Interviewer: The target is the small subunit of nitrite reductase [NAD(P)H] from Rothia: MTENAAVASSWVRICPESELEENWGEVALVKGQQYAIFKTKHGYYACDHRDPNSQSLVIARGIVGEKDGHSTIASPLYKEVYDLTTGECVSGADYTIGVYPLEVRDGDIYLQV

The starting minibinder is: GEEEAKELFAKVLNLAENGKISKEEFYEAIEVFRELAKKGDDDGYMMFRILVRLFAKLFGADEIIAEYLAELQ

Co-folded model of the target and the binder:
């Protein structure tokens, strides 16, 4: 068997970091999936754009917040709040949102998926 | 109802992000949420604010949207 690339994730360039406005999410379409990209006072984060509760593609339009020193994102539909580092719901529901590595390289945003 | 408003909000976001919404359709949606906000619906106010800001980013702020942006501050 010579196939070994099927499980590799890769870094994808999304946009210049200057295109991100603090606390206003951007939507990135990468390999058929939509991701929400955030610039916050704590850094840069990527998570699923899909709301785990509603299955609607709305998370980038949610409300950025903070809990216990961590940046959070609240769904604009049902108000579940997710830690942008861990993806865990911190507002009492059992939902989890996917979070993904994001790096700044030479002034550009890169997402690993 | 409230579920219908949430469905409209999600639909408008999807159409706008994919470039498949006209200005007229977007205005109509904004007005739905503006009316909810005027009735004191906090979710309606939030959705109105989000859609107005998104409209301005996509199409620029015309006279109507500039008034709405001023109203939000």
């Amino acid at each position: 068997m010579t196939e070994n690339a099927a499980v590799a994730s890769s870094w994808v360039r999304i946009c210049p970091e200057s295109e991100l406005e603090e606390n206003w999410g951007e939507v990135a379409l990468v390999k058929g999936q939509q991701y929400a990209i955030f610039k916050t006072k704590h850094g840069y984060y990527a998570c699923d754009h899909r709301d785990p509760n509603s299955q609607s593609l709305v998370i980038a339009r949610g409300i950025v917040g903070e809990k216990d020193g961590h940046s959070t994102i609240a769904s604009p539909l049902y108000k579940e709040v997710y830690d942008l580092t861990t993806g865990e719901c911190v507002s009492g529901a059992d939902y989890t949102i996917g979070v993904y590595p994001l790096e700044v390289r030479d002034g550009d945003i890169y997402l690993q998926v | 109802g409230e579920e219908e408003a949430k469905e409209l909000f999600a639909k408008v976001l999807n159409l706008a992000e994919n470039g498949k919404i006209s200005k007229e359709e977007f205005y109509e949606a904004i007005e739905v949420f503006r009316e909810l906000a005027k009735k004191g619906d906090d979710d309606g106010y939030m959705m109105f604010r989000i859609l107005v800001r998104l409209f301005a980013k996509l199409f620029g702020a015309d006279e109507i949207i500039a008034e709405y942006l001023a109203e939000l501050q």

Where do they meet?

Designer: Every structure and binding outcome here is computed, not measured. The binder's first helix lies against target Val27, Val58, Arg61 and a loop carrying Pro76, Leu77 and Tyr78. Its third helix shares part of that surface and also reaches target Glu21, Trp24, Ile63 and Lys79. Each step starts from the baseline, the best design so far.

Interviewer: Binder Glu17 touches target Val27 and forms a salt bridge with Arg61. What does Glu17 to Asp do?

Designer: Predicted affinity rises, and the swap enters the baseline. Asp keeps both contacts, though binder Ile50 eases off target Arg61. The shorter side chain may hold the charge in place with less flexibility to lose.

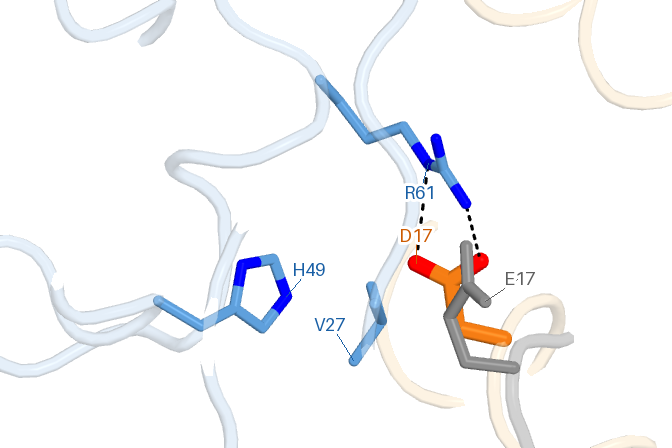
Glu17 to Asp, with the old side chain gray, the new one orange, and target Val27, His49 and Arg61 blue. In every panel, a dashed line is a polar contact in that particular model; the description keeps to bonds found in a majority of the models.

Interviewer: Binder Leu54 rests on target Trp24. What about Leu54 to Arg?

Designer: It is predicted to diminish binding, so Leu stays. Arg still touches Trp24, but sits near target Arg61. Repulsion between them probably outweighs a new salt bridge from binder Lys57 to target Glu26.

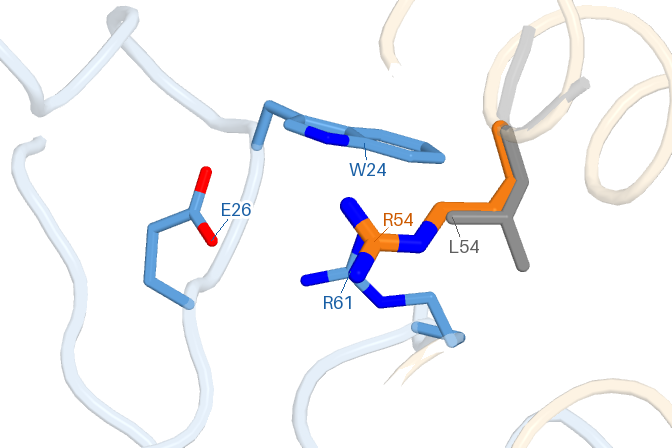
Leu54 to Arg beside target Trp24, Glu26 and Arg61.

Interviewer: Next come Glu3 to Leu, Leu13 to Asp and Lys57 to Leu together. Glu3 hydrogen-bonds to target Tyr78, Leu13 touches target Val58 and Arg61, and Lys57 pairs with target Glu21 while lying on Trp24.

Designer: The set is predicted to be severely damaging and is dropped. The model cannot place the binder reliably, and this step alone cannot apportion the blame.

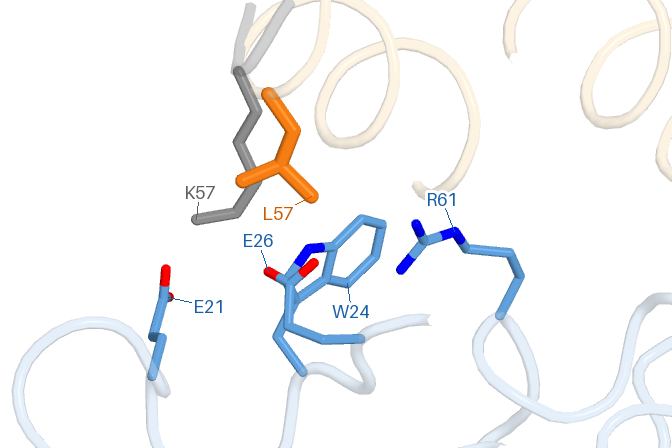
Lys57 to Leu, laid onto the earlier design's pose, with target Glu21, Trp24, Glu26 and Arg61.

Interviewer: And Lys57 to Ile alone, at that spot by target Glu21 and Trp24?

Designer: Predicted affinity falls, and Lys remains. Ile preserves the Trp24 contact but has no charge to offer Glu21, which likely explains the loss.

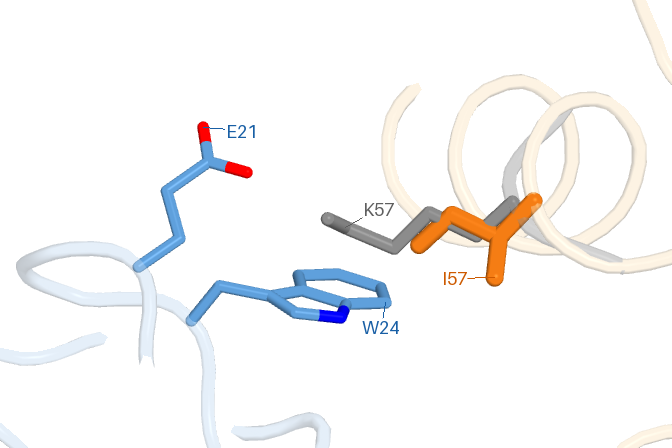
Lys57 to Ile with target Glu21 and Trp24.

Interviewer: Binder Ala10 only grazes target Ser56 and Val58. How does Ala10 to Val fare?

Designer: It is predicted to be tolerated, with no real gain, so the baseline stands. Val settles against target Ser56, Val58 and Leu77, while binder Glu3 loses its hydrogen bond to target Tyr78. The changes may cancel.

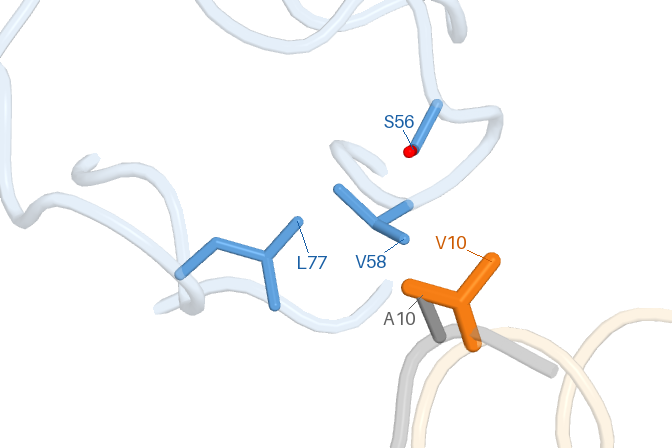
Ala10 to Val near target Ser56, Val58 and Leu77.

Interviewer: What of Leu13 to His, where the binder meets target Val58 and Arg61?

Designer: That design is far less likely to bind, by the model, and is set aside. No dependable pose emerges to show why. Perhaps a rigid, polar ring cannot fit the space available.

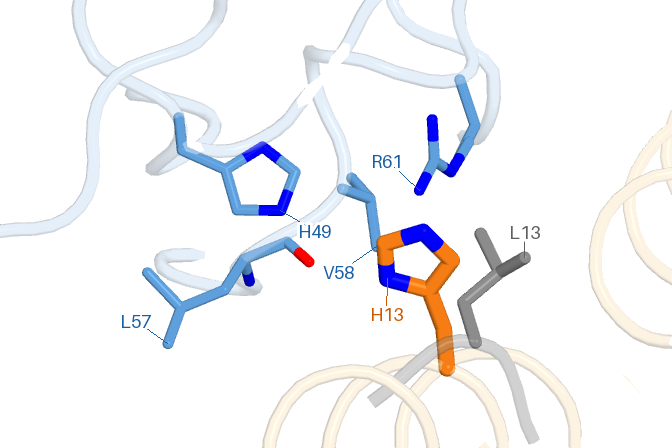
Leu13 to His among target His49, Leu57, Val58 and Arg61.

Interviewer: Now Lys6 to Trp, Leu13 to Met and Met47 to Leu. Lys6 lies on target Leu77 and Tyr78, Leu13 on target Val58 and Arg61, and Met47 brushes target Pro76.

Designer: Predicted affinity falls sharply, and none is kept. The binder's placement becomes uncertain, so no single swap can be held responsible.

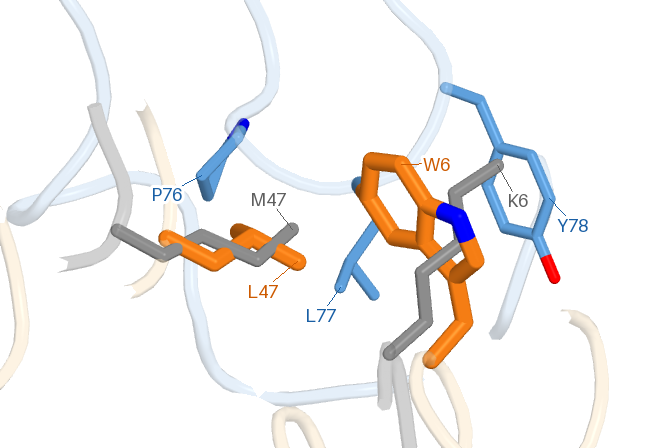
Lys6 to Trp and Met47 to Leu with target Pro76, Leu77 and Tyr78.

Interviewer: Binder Phe9 covers target Pro76 and Leu77. What happens with Phe9 to Leu?

Designer: The swap is predicted to be damaging, so Phe stays. Leu reaches Leu77 but not Pro76, suggesting that it takes the broad ring to span both.

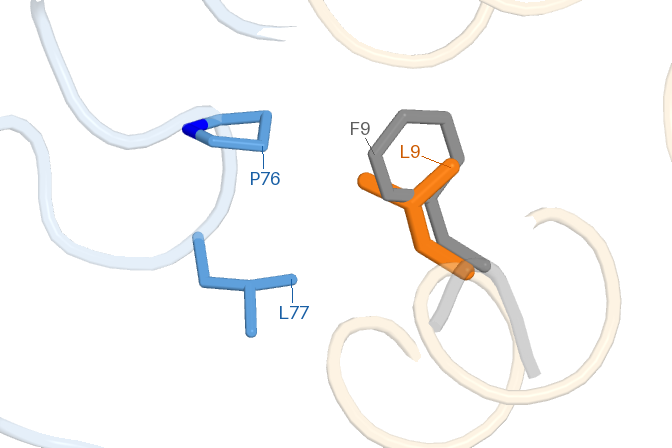
Phe9 to Leu beside target Pro76 and Leu77.

Interviewer: And Lys57 to Leu by itself, replacing a partner of target Glu21 and Trp24?

Designer: It is predicted to diminish binding and is discarded. Like Ile, Leu touches Trp24 but forfeits the salt bridge. The loss is smaller than in the earlier triple, so the swaps at binder positions 3 and 13 probably added harm between them.

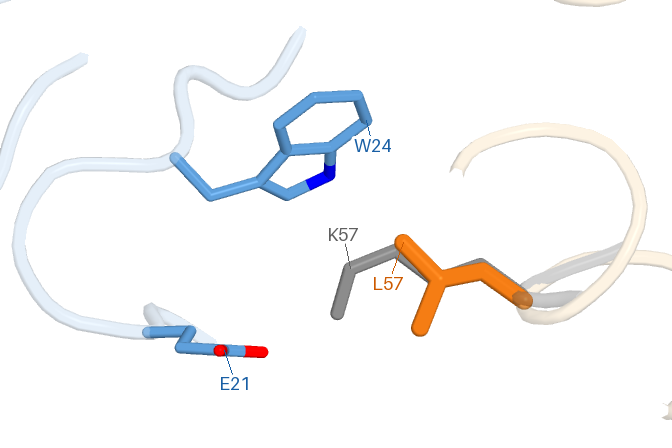
Lys57 to Leu with target Glu21 and Trp24.

Interviewer: Binder Arg53 also pairs with target Glu21 and leans on Trp24. What does Arg53 to Lys bring?

Designer: It is predicted to boost binding and joins the baseline. Lys makes the same contacts, so they do not explain the gain.

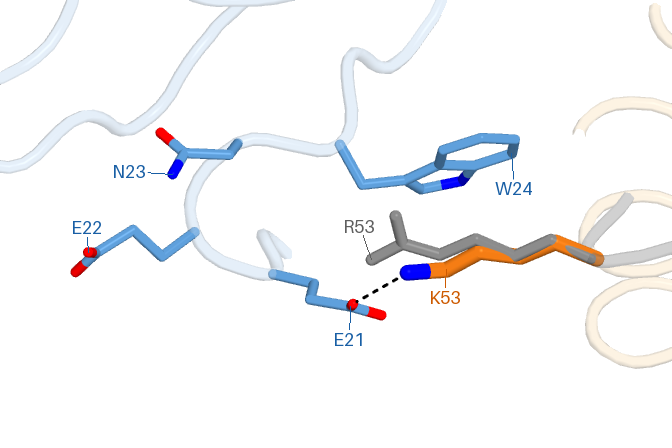
Arg53 to Lys near target Glu21, Glu22, Asn23 and Trp24.

Interviewer: How about Lys6 to Met, over target Leu77 and Tyr78?

Designer: Predicted affinity is about level, and the baseline is unchanged. Met touches both residues, while the hydrogen bond from binder Glu3 to Tyr78 disappears. Packing seems to matter more than charge at position 6.

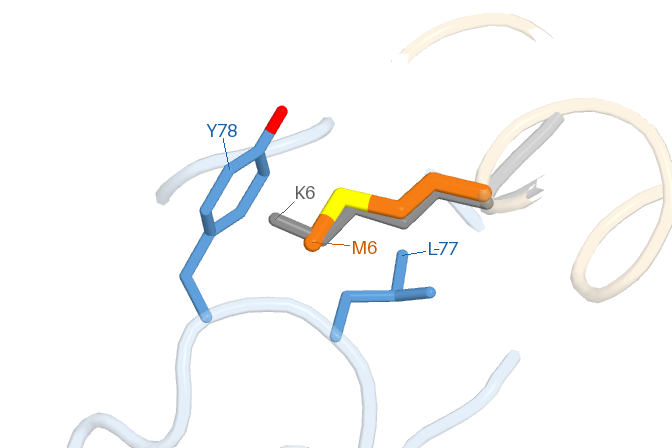
Lys6 to Met beside target Leu77 and Tyr78.

Interviewer: The next step combines Ala10 to Met, Lys53 to Trp and Lys57 to Ile. Ala10 skims target Ser56, Val58 and Leu77, and both lysines engage target Glu21 and Trp24.

Designer: By the model, this design is much less likely to bind, and it is dropped. It has no trustworthy pose. Removing both positive charges beside Glu21 is a plausible cause, though added bulk could contribute.

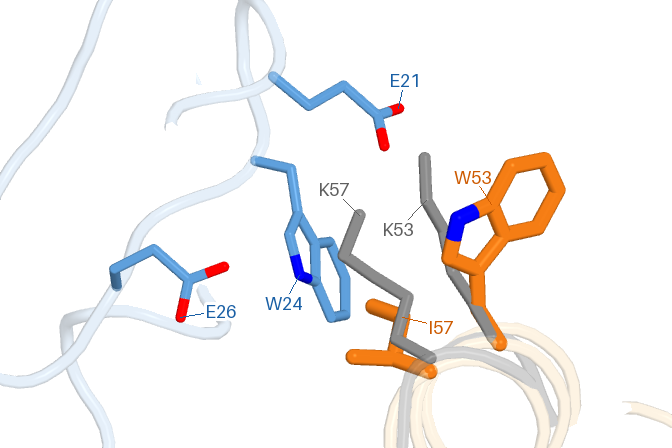
Lys53 to Trp and Lys57 to Ile, laid onto the earlier design's pose, with target Glu21, Trp24 and Glu26.

Interviewer: What about Glu3 to Phe, Ile50 to Trp and Lys53 to Asn? Glu3 bonds to target Tyr78, Ile50 lightly meets target Trp24, Arg61 and Pro76, and Lys53 contacts target Glu21 and Trp24.

Designer: Together they are predicted to diminish binding greatly, so the baseline holds. The model finds no convincing arrangement. Trp may crowd the interface and Asn cannot form a salt bridge, but neither effect is isolated.

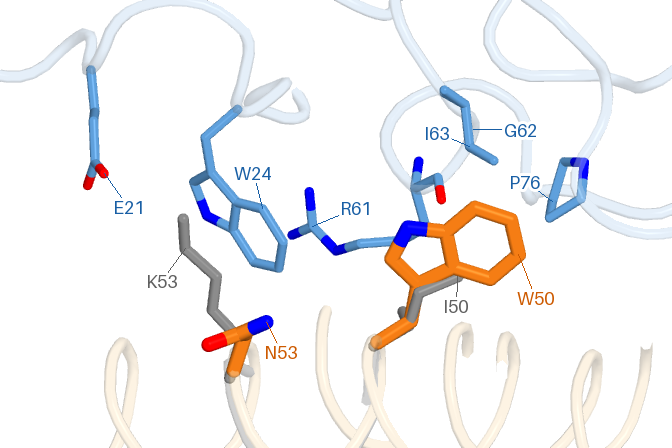
Ile50 to Trp and Lys53 to Asn with target Glu21, Trp24, Arg61, Gly62, Ile63 and Pro76.

Interviewer: Then Asp43 to Glu, Leu54 to Lys and Lys57 to Tyr. Asp43 pairs with target Lys79, Leu54 touches target Trp24, and Lys57 meets target Glu21 and Trp24.

Designer: Predicted affinity falls steeply, and these are left behind too. The pose is unresolved, but the set echoes two suspected liabilities: positive charge added at binder position 54 and removed at 57.

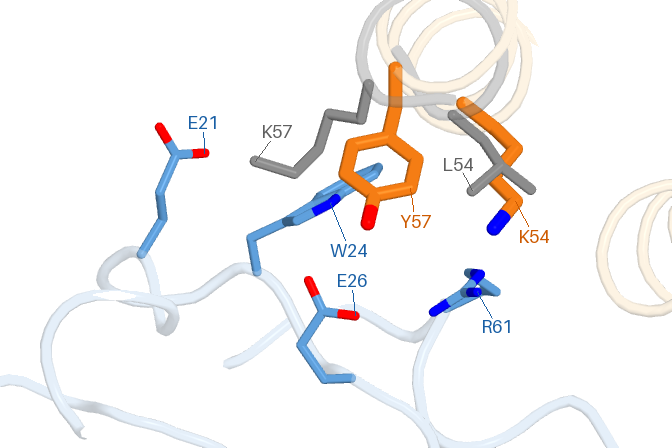
Lys57 to Tyr and Leu54 to Lys near target Glu21, Trp24, Glu26 and Arg61.

Interviewer: Lys57 to Met puts another unbranched chain by target Glu21 and Trp24. What follows?

Designer: It is predicted to be damaging, and Lys stays. Met retains only the Trp24 contact. Since even a similar shape falls short, the charge is probably what counts.

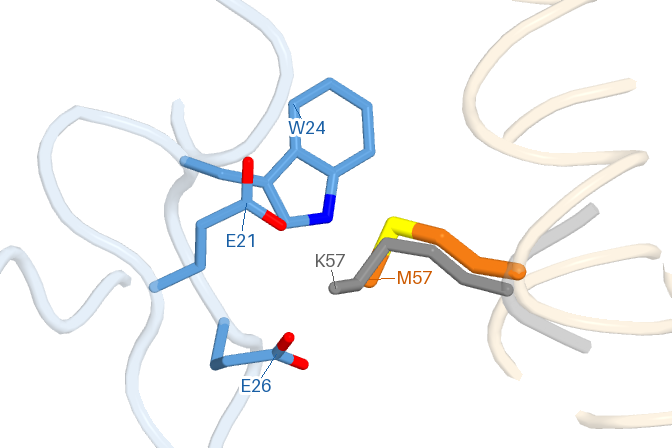
Lys57 to Met with target Glu21, Trp24 and Glu26.

Interviewer: Binder Asn18 just reaches target Gln34. And Asn18 to Phe?

Designer: The design is less likely to bind, by the model, so Asn remains. Phe lies against target Val27, Leu29 and Gln34, and that wider contact leaves the decline unexplained.

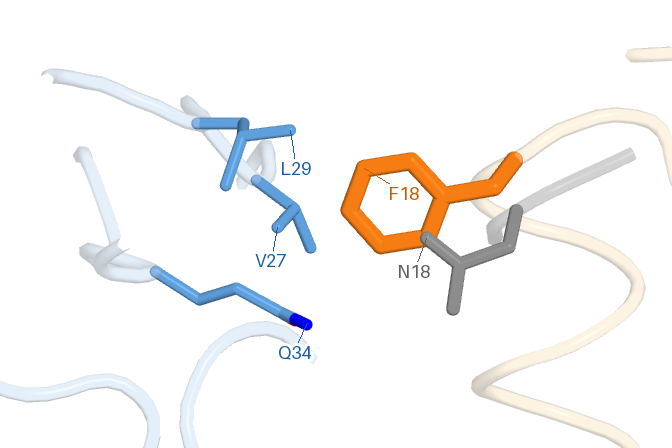
Asn18 to Phe beside target Val27, Leu29 and Gln34.

Interviewer: Next are Glu2 to Asp, Lys6 to Phe and Asn14 to Gln. Glu2 has no steady target partner, Lys6 lies on target Leu77 and Tyr78, and Asn14 grazes target Gln34 and Leu57.

Designer: The combination is predicted to be advantageous and becomes the baseline. Asp2 still lacks a partner, Phe6 covers Leu77 and Tyr78, and Gln14 touches target Ser56 and Leu57, hydrogen-bonding to the latter's backbone. Binder Asn18 gains a hydrogen bond to target Gln34, and binder Ala10 and Leu54 settle against target Leu77 and Arg61, respectively. Gln's longer reach and Phe's ring may both help, but the credit cannot be divided.

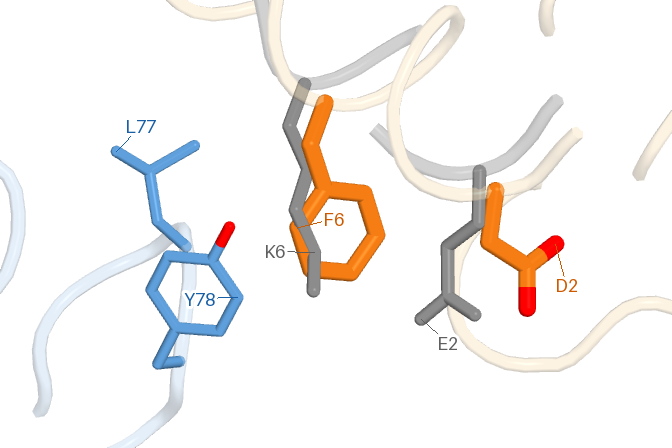
Lys6 to Phe and Glu2 to Asp with target Leu77 and Tyr78.

Interviewer: With binder Ala10 now against target Leu77, what does Ala10 to Val do?

Designer: This time predicted affinity falls, and Ala stays. Val touches target Ser56 and Leu77, but binder Gln14 loses its hold on target Ser56 and Leu57, hydrogen bond included. A once tolerated swap now seems to compete with its neighbor for room.

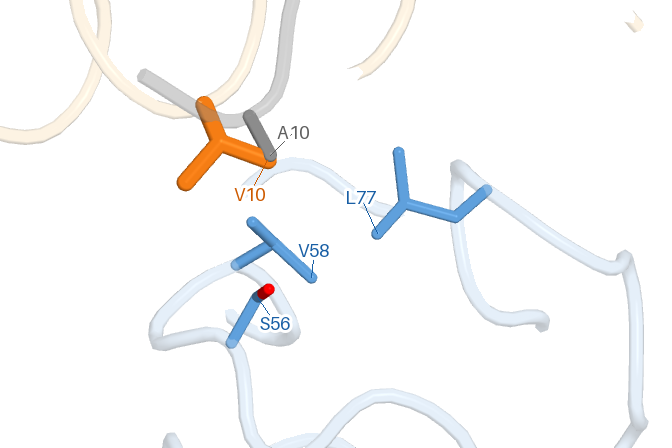
Ala10 to Val beside target Ser56, Val58 and Leu77.

Interviewer: And Leu13 to Ala, at the contact with target Val58 and Arg61?

Designer: It is predicted to boost binding and is kept. Ala only brushes Arg61, and binder Ala10 loses its packing against target Leu77, so the contacts do not account for the gain. A small residue may let the helix seat more comfortably, which would fit the result with His.

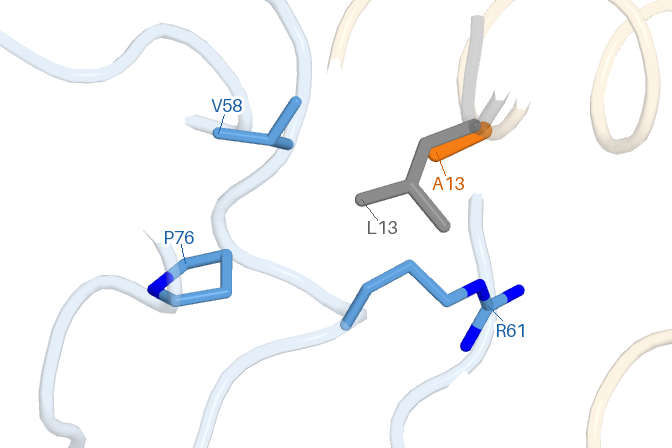
Leu13 to Ala near target Val58, Arg61 and Pro76.

Interviewer: Which design comes out best overall?

Designer: The one carrying Glu2 to Asp, Lys6 to Phe, Leu13 to Ala, Asn14 to Gln, Glu17 to Asp and Arg53 to Lys. Its predicted affinity is far above the start's, and its interface is modelled with confidence. Its sequence is: GDEEAFELFAKVAQLADNGKISKEEFYEAIEVFRELAKKGDDDGYMMFRILVKLFAKLFGADEIIAEYLAELQ

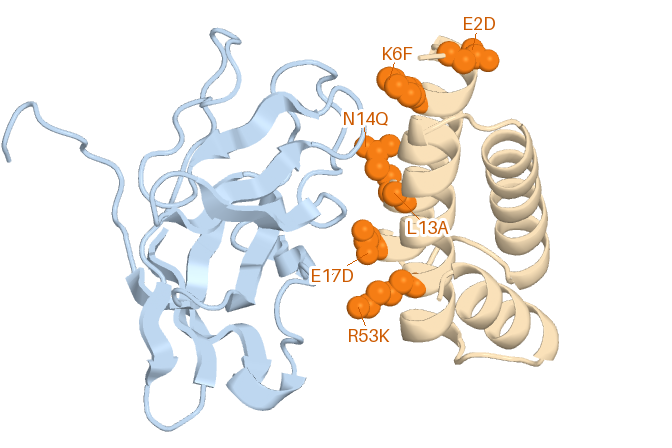
The whole final complex, with the target pale blue, the binder pale orange and side chains that differ from the start as orange spheres.

Interviewer: So what does this target want from a binder?

Designer: On the first helix, the predictions favor Phe9 across target Pro76 and Leu77, and a side chain with nonpolar surface, such as Phe6, over target Leu77 and Tyr78. They favor small residues at 10 and 13, amides at 14 and 18 for hydrogen bonds to the target's Leu57 backbone and Gln34, and a short acid at 17 facing target Arg61.

On the third helix, they favor lysines at 53 and 57, which pair with target Glu21 while lying on Trp24. The best design also retains Asp43 opposite target Lys79, and nonpolar Met46, Met47, Ile50 and Leu54 against target Ile63, Leu77, Trp24 and Arg61.

They argue against an uncharged residue at binder position 57, positive charge at 54, His at 13, Leu at 9, Phe at 18, and Val at 10 once Gln14 is present. Extra contact alone does not reliably raise predicted affinity here.